# Changes to a nanobody designed against nitrogen regulatory protein P-II

One aspartate, on a helix of nitrogen regulatory protein P-II from Enterococcus, meets all three binding loops (CDRs) of the starting nanobody. Beside that helix runs a target strand, with which CDR3 pairs backbone to backbone. All structures and outcomes here come from computation, not from an assay.

Target: MKLVTAIIRDNKYYETKAALLEQNFFSLNTYRVLGRGKEQQNYAVNKSDVRNSTIRCPFVSKRIIEIYIEEKNVDRLVETILRVNQTGNKGDGKIFITPLDEAIRIRTNETGIEALA

Starting nanobody: QVQLQESGGGLVQPGGSLRLSCAASGFTFSDTAMYWVRQAPEKGLEWVSTIFGDNGNKYYKDSVKGRFTVSRDNAKNTLYLQMNSLKPEDAAQYYCAKRGESGEIDFGNYVAKAYRGQGTQVTVSS

Predicted structure:
Amino acid sequence: MKLVTAIIRDNKYYETKAALLEQNFFSLNTYRVLGRGKEQQNYAVNKSDVRNSTIRCPFVSKRIIEIYIEEKNVDRLVETILRVNQTGNKGDGKIFITPLDEAIRIRTNETGIEALA
Amino acid sequence: QVQLQESGGGLVQPGGSLRLSCAASGFTFSDTAMYWVRQAPEKGLEWVSTIFGDNGNKYYKDSVKGRFTVSRDNAKNTLYLQMNSLKPEDAAQYYCAKRGESGEIDFGNYVAKAYRGQGTQVTVSS
Repeated sequence: MKLVTAIIRDNKYYETKAALLEQNFFSLNTYRVLGRGKEQQNYAVNKSDVRNSTIRCPFVSKRIIEIYIEEKNVDRLVETILRVNQTGNKGDGKIFITPLDEAIRIRTNETGIEALA
Repeated sequence: QVQLQESGGGLVQPGGSLRLSCAASGFTFSDTAMYWVRQAPEKGLEWVSTIFGDNGNKYYKDSVKGRFTVSRDNAKNTLYLQMNSLKPEDAAQYYCAKRGESGEIDFGNYVAKAYRGQGTQVTVSS
């Protein structure tokens, strides 16, 4: 079992969700976060205000998608996320694949892969 | 230990055919998506084909569609690439590849190609 965590552009979320549904990946968790990345820049707030210092924008809005999945489906899941989000530009995001030792469905005490369904 | 061993390369004339093989060991082959990639001299790695483990679906780079066929034999842990109607632009070192088991995937395709064999040379003489 694996946890697949994707950190993607927030404006790519709905296209990613649609592709995941098309590939029969129905269960996911998602939330927005603020992330500090290499693409952050210092900005002048207003060109007419020459006395002001540059205001930094230290964070970029990102979307996290978390999917708990059995091993045999990981490759297809990862490729689905890559297909939608890979533009070749900085800020496309990252995918983390983490071992998952155990899953337990609270309602039924089902464990392992059965708890993921 | 993950091991991938490509074979079946050689010299062919334009329009000819080759069948590449990749013997795999050290992982659950039947669960694993497998990739064919190639590298021409002084060029980067180029994706050629994918075959998924879970559903067997096959995907091809546009320039090889209709000419190349990827297949797998899960009982023999062997990946194949049938290459027909070969062109001079297909000449390259061909590798089979698989993704690593866990870790970070940068969208630059790093982890999807983490394990490769030594490759097999395909040469198309003019």

Numbering is sequential along each chain rather than by antibody convention, and the target aspartate is Asp75. Every change is made in the binder, on the best design so far, called the incumbent.

## Mutant 1

The changes are glutamate 101 to tryptophan, isoleucine 105 to phenylalanine and phenylalanine 107 to asparagine, all in CDR3. Glu101 forms a salt bridge with target Lys2, Ile105 pairs with the backbone of target Ile95, and Phe107 lies in a pocket including target Leu82, Gln86 and Ile95. For predicted binding, the combination is very harmful. No reliable complex emerges, possibly because asparagine cannot replace the ring's nonpolar packing.

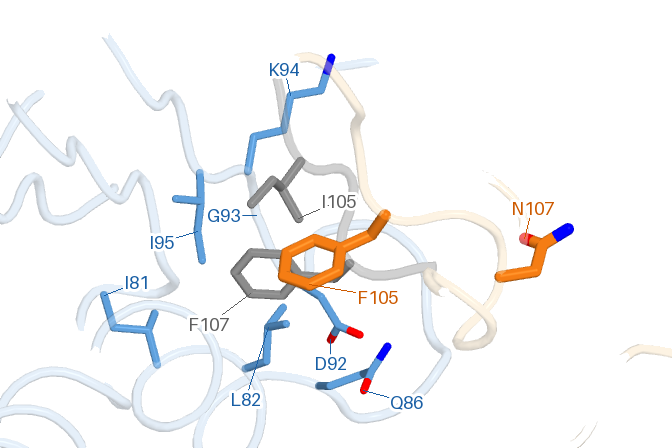
Phenylalanine 107 to asparagine and isoleucine 105 to phenylalanine, overlaid on the incumbent's pose with old side chains gray and new ones orange, near target Leu82, Gln86 and Ile95 in blue. Each close-up shows one of several predicted models, with close polar atoms joined by dashes; a bond that most other predictions lack is treated as absent in the text.

## Mutant 2

Consider phenylalanine 52 to tyrosine, asparagine 55 to threonine and serine 102 to arginine. In CDR2, Phe52 rests against Asp75, Arg76 and Glu79 of the target helix and Asn55 grazes target Arg76, while Ser102 in CDR3 touches target Pro99. The changes badly hurt predicted binding. The nanobody has no dependable placement, so contacts cannot identify the cause.

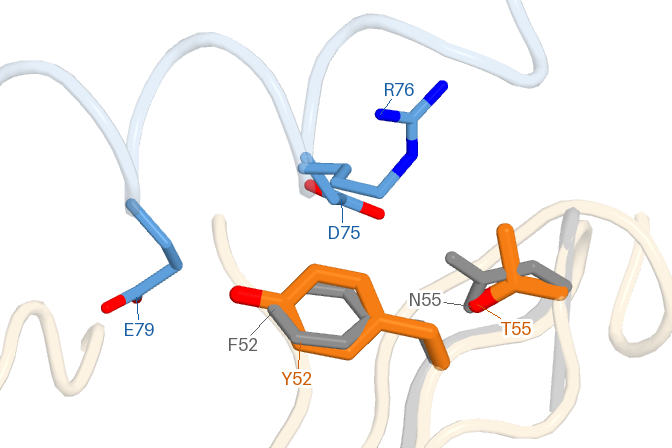
Phenylalanine 52 to tyrosine and asparagine 55 to threonine, overlaid near target Asp75, Arg76 and Glu79.

## Mutant 3

This mutant changes serine 102 to glutamate, glycine 103 to lysine and asparagine 109 to phenylalanine in CDR3. Ser102 meets target Pro99, Gly103 hydrogen-bonds to the backbone of target Ile97, and Asn109 has no steady partner. Predicted affinity falls sharply. The complex is too uncertain to show why.

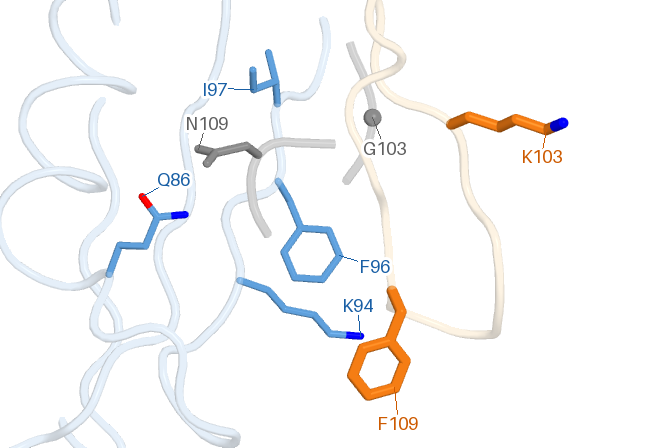
Asparagine 109 to phenylalanine and glycine 103 to lysine, overlaid near target Gln86, Phe96 and Ile97.

## Mutant 4

Isoleucine 105 to asparagine and phenylalanine 107 to aspartate replace side chains that together cover target Val78, Leu82, Ile95 and Ile97. Once they are introduced, the nanobody is predicted to bind far more weakly. It finds no convincing position, probably because burying polar groups against this nonpolar surface is costly.

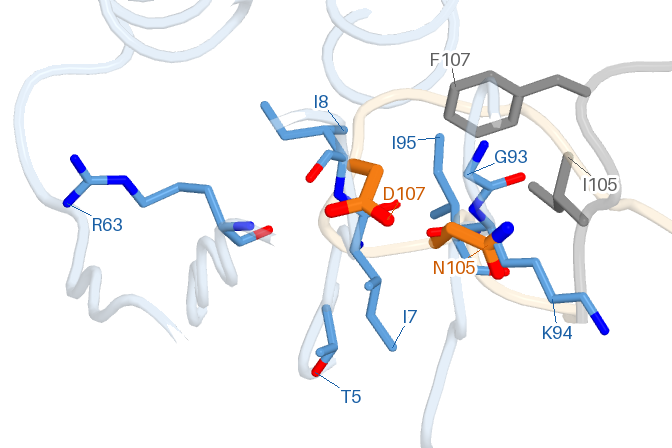
Phenylalanine 107 to aspartate and isoleucine 105 to asparagine, overlaid near target Ile7, Lys94 and Ile95.

## Mutant 5

Phenylalanine 52 to tryptophan, glutamate 101 to aspartate and glycine 103 to aspartate alter residues touching the target's helix, Lys2 and Ile97, respectively. Introducing them greatly decreases predicted affinity. No trustworthy complex results; tryptophan may crowd the helix, but its effect is not isolated.

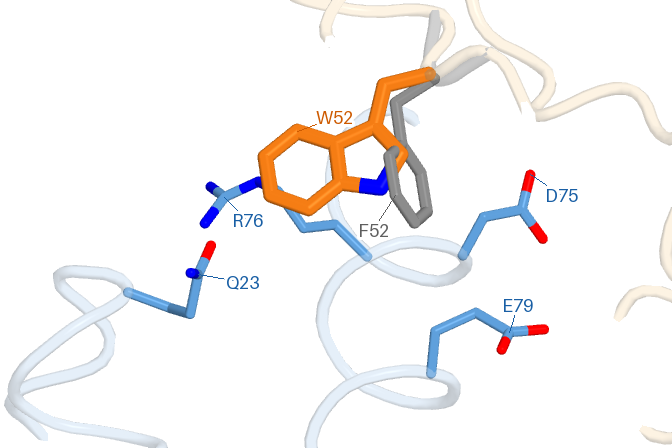
Phenylalanine 52 to tryptophan, overlaid near target Gln23, Asp75, Arg76 and Glu79.

## Mutant 6

The changes are tyrosine 35 to asparagine, serine 102 to valine and isoleucine 105 to leucine. Tyr35 in CDR1 hydrogen-bonds to target Glu79, while the others meet target Pro99 and Ile95. For modelled binding, the set is severely harmful. Placement becomes unreliable, perhaps partly because asparagine is too short to reach the helix.

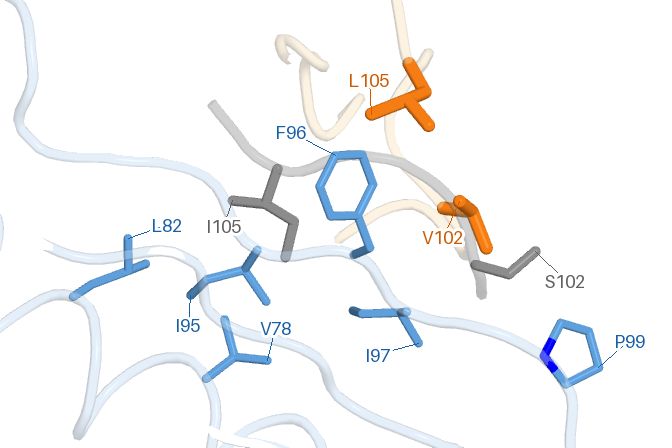
Isoleucine 105 to leucine and serine 102 to valine, overlaid near target Val78, Ile95 and Pro99.

## Mutant 7

Take arginine 99 to asparagine, glutamate 104 to proline and aspartate 106 to tryptophan, all in CDR3. Arg99 and Glu104 form salt bridges with target Asp75 and Lys94, respectively, and Asp106 brushes that lysine. The changes greatly hurt expected binding. No credible complex remains; plausibly the lost charge pairing matters, or proline disturbs the paired strand.

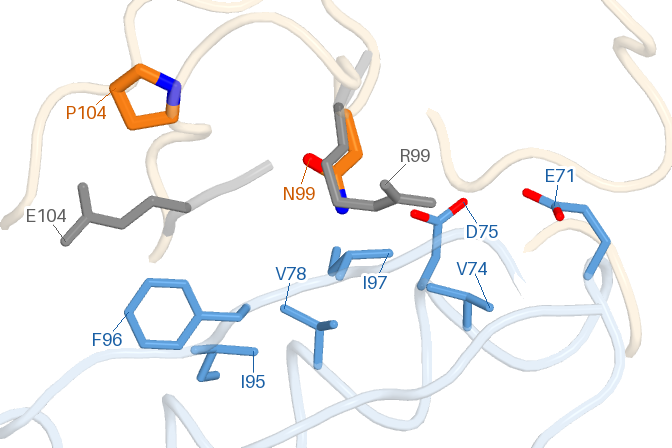
Glutamate 104 to proline and arginine 99 to asparagine, overlaid near target Asp75, Phe96 and Ile97.

## Mutant 8

The sole change is isoleucine 105 to phenylalanine, replacing a side chain against target Val78, Ile95 and Ile97. Predicted affinity stays about the same, and the starting design remains the incumbent. Phe105 packs only against target Ile97 but keeps the backbone bond to target Ile95, which may explain the tolerance. This change alone therefore does not account for mutant 1.

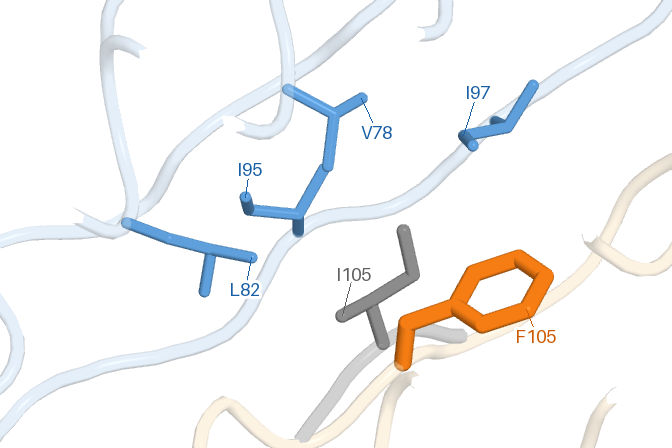
Isoleucine 105 to phenylalanine, beside target Val78, Leu82, Ile95 and Ile97.

## Mutant 9

Glutamate 104 to valine replaces a residue that lies against target Phe96 and forms a salt bridge with target Lys94. With this change, the nanobody becomes a tighter predicted binder and the new incumbent. Val104 touches both residues without the bridge, suggesting that a nonpolar, strand-favoring side chain is worth more here than charge.

Elsewhere, binder Phe52 gains target Val78 and Leu82, and binder Asn57 hydrogen-bonds to target Glu79. Binder Tyr35 loses that glutamate, and binder Asp31 loosens from target Lys72.

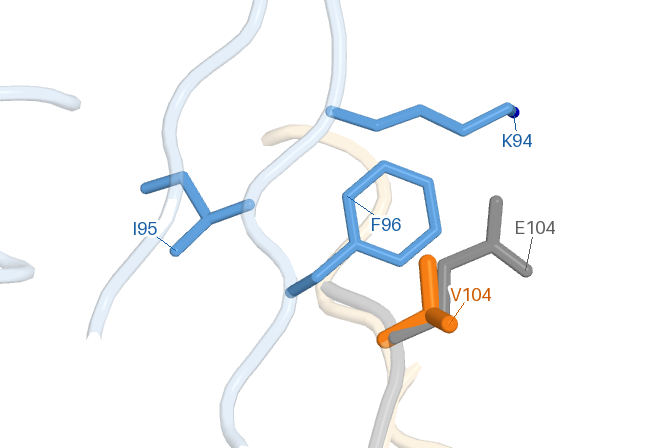
Glutamate 104 to valine, beside target Lys94, Ile95 and Phe96.

## Mutant 10

Phenylalanine 52 to arginine accompanies glycine 108 to serine. Phe52 now covers target Asp75, Val78, Glu79 and Leu82, while Gly108 in CDR3 skims target Gln86. Introducing the pair sharply decreases computed affinity. The binding arrangement becomes uncertain, possibly because flexible, charged arginine replaces an aromatic ring poorly.

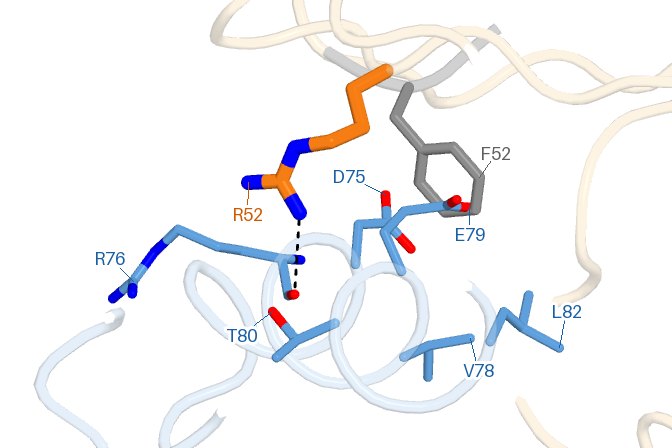
Phenylalanine 52 to arginine, with target Asp75, Val78, Glu79 and Leu82.

## Mutant 11

The changes are aspartate 31 to asparagine and phenylalanine 107 to tryptophan. Asp31 in CDR1 lightly touches target Lys72 and Asp75, while Phe107 occupies the pocket. For predicted binding, the pair is essentially inconsequential, and it is not kept. Asn31 stays peripheral and Trp107 retains most pocket contacts, suggesting room for a larger ring.

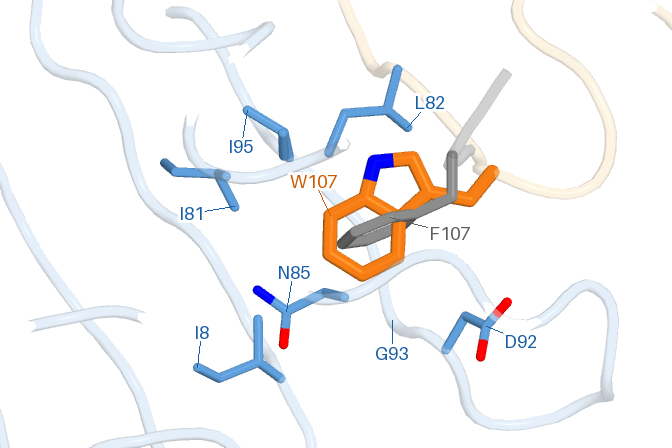
Phenylalanine 107 to tryptophan, among target Ile81, Leu82, Asn85 and Ile95.

## Mutant 12

Consider threonine 32 to serine with valine 104 to glutamate. Thr32 in CDR1 grazes target Asp75, and Val104 rests on target Lys94 and Phe96. The pair hurts predicted binding. Ser32 still grazes its neighbor, and Glu104 regains the bridge to target Lys94, but binder Asp106 loses its own bridge to that lysine and binder Phe52 loses target Val78 and Leu82. Given mutant 9, position 104 is the likely cause.

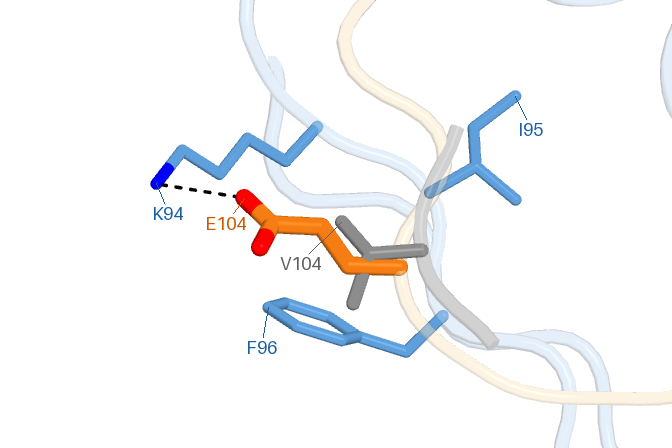
Valine 104 to glutamate, beside target Lys94, Ile95 and Phe96.

## Mutant 13

This mutant combines phenylalanine 52 to tyrosine, aspartate 54 to glutamate and phenylalanine 107 to isoleucine. Phe52 lies on the helix, Asp54 in CDR2 touches target Arg76, and Phe107 fills the pocket. Predicted affinity goes up, and all three changes join Val104 in the incumbent.

Ile107 keeps most pocket contacts and adds backbone hydrogen bonds to target Gln86 and Gly93. Tyr52 retains only target Asp75 and Glu79, and Glu54 has no steady partner. The smaller residue at 107 may let the backbone settle closer, though no change is isolated. Tyr52, also present in mutant 2, is evidently acceptable in this setting.

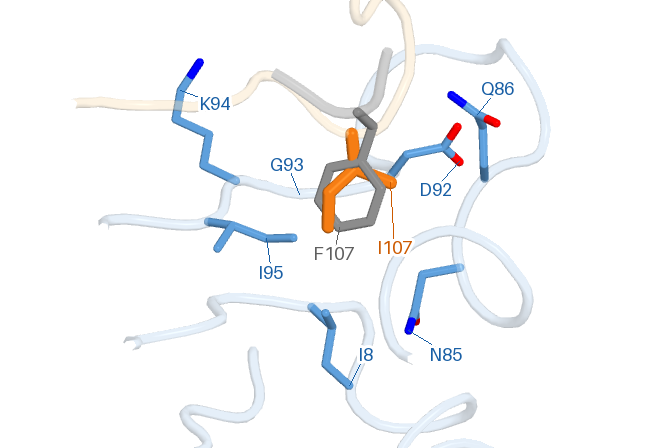
Phenylalanine 107 to isoleucine, among target Asn85, Gln86, Gly93 and Ile95.

## Mutant 14

Arginine 99 to glycine and isoleucine 107 to proline replace the salt-bridge partner of target Asp75 and the backbone partner of target Gly93. With both in place, the nanobody is a far weaker predicted binder. It has no reliable placement. Either change could be responsible, since glycine removes the charge and proline lacks a backbone amide hydrogen.

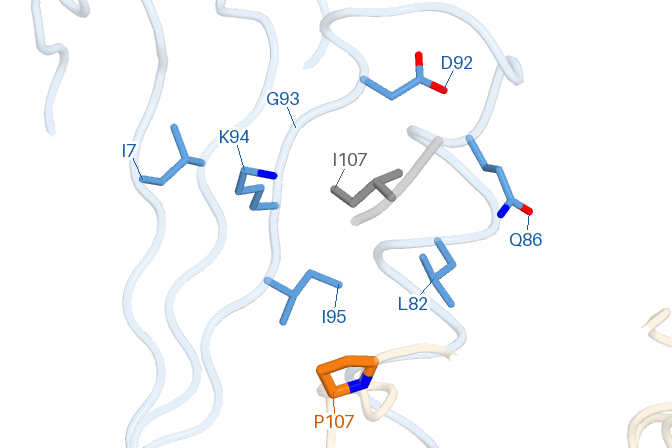
Isoleucine 107 to proline, overlaid near target Leu82, Gln86 and Gly93.

## Mutant 15

Alanine 33 to glutamate alters a CDR1 residue that sits against target Asp75 and hydrogen-bonds to it through the backbone. Introducing it greatly decreases predicted affinity. No dependable complex forms, probably because a longer, negative side chain crowds and repels this acidic part of the helix.

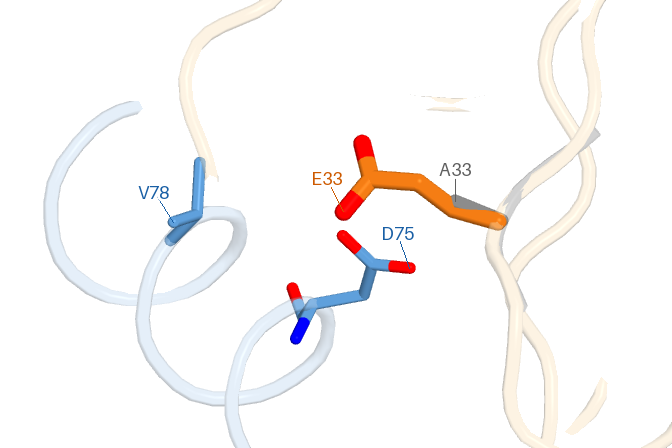
Alanine 33 to glutamate, overlaid near target Asp75 and Val78.

## Mutant 16

The changes are threonine 32 to arginine and glycine 103 to glutamate. Thr32 scarcely reaches target Asp75, while Gly103 pairs with the backbone of target Ile97. For predicted binding, the pair is beneficial, and both are kept.

Arg32 packs against target Asp75 and forms a salt bridge, while Glu103 preserves the backbone bond. Target Glu79 now meets binder Ala33 and Tyr35 instead of binder Asn57. The new bridge is a plausible reason, although neither change is tested alone.

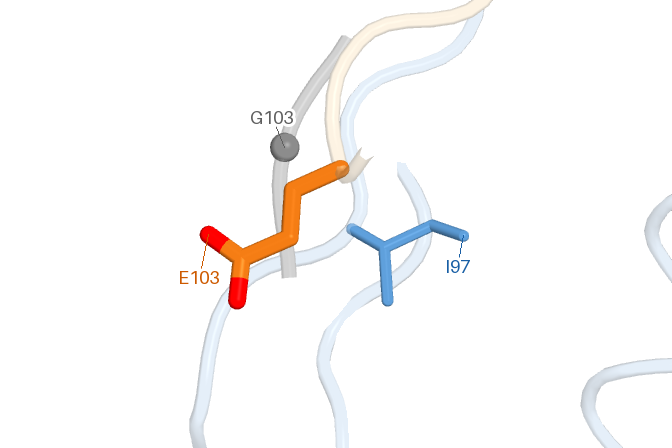
Glycine 103 to glutamate, beside target Ile97.

## What the target wants from a binder

Mutant 16 is the best design overall and is predicted to bind far better than the start. It carries Arg32, Tyr52, Glu54, Glu103, Val104 and Ile107.

Final nanobody: QVQLQESGGGLVQPGGSLRLSCAASGFTFSDRAMYWVRQAPEKGLEWVSTIYGENGNKYYKDSVKGRFTVSRDNAKNTLYLQMNSLKPEDAAQYYCAKRGESEVIDIGNYVAKAYRGQGTQVTVSS

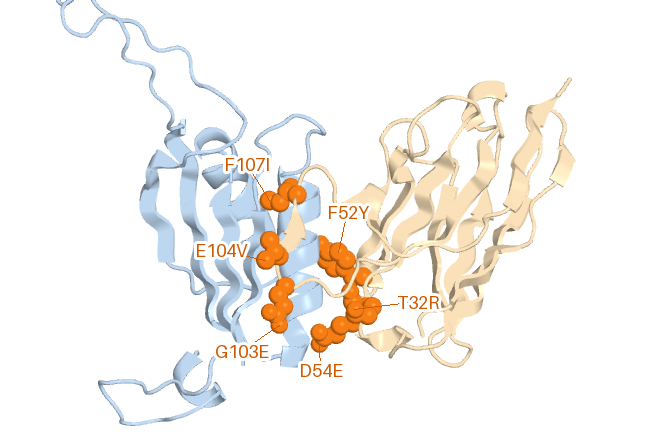
The whole final complex, with the target pale blue, the binder pale orange and side chains that differ from the start as orange spheres.

Along the helix, the predictions favor positive charge facing target Asp75 and Glu79, supplied by binder Arg32 and Arg99, beside a small Ala33 and a hydrogen-bonding Tyr35. They favor phenylalanine or tyrosine at binder position 52. In the final model, Tyr52 hydrogen-bonds to target Thr80, and neighboring Glu54 forms a salt bridge with target Arg76.

Along the strand and its adjoining loop, they favor backbone pairing of binder positions 103, 105 and 107 with target Ile97, Ile95 and Gly93. Position 103 need not be glycine. Valine is preferred to glutamate at 104, leaving binder Asp106 to pair with target Lys94. Position 105 accepts isoleucine or phenylalanine, and 107 accepts isoleucine, phenylalanine or tryptophan.

The predictions argue most directly against glutamate at binder position 33. Less certainly, because the changes come in combinations, they also disfavor polar residues at 105 or 107, proline at 104 or 107, arginine or tryptophan at 52, and the loss of Arg99.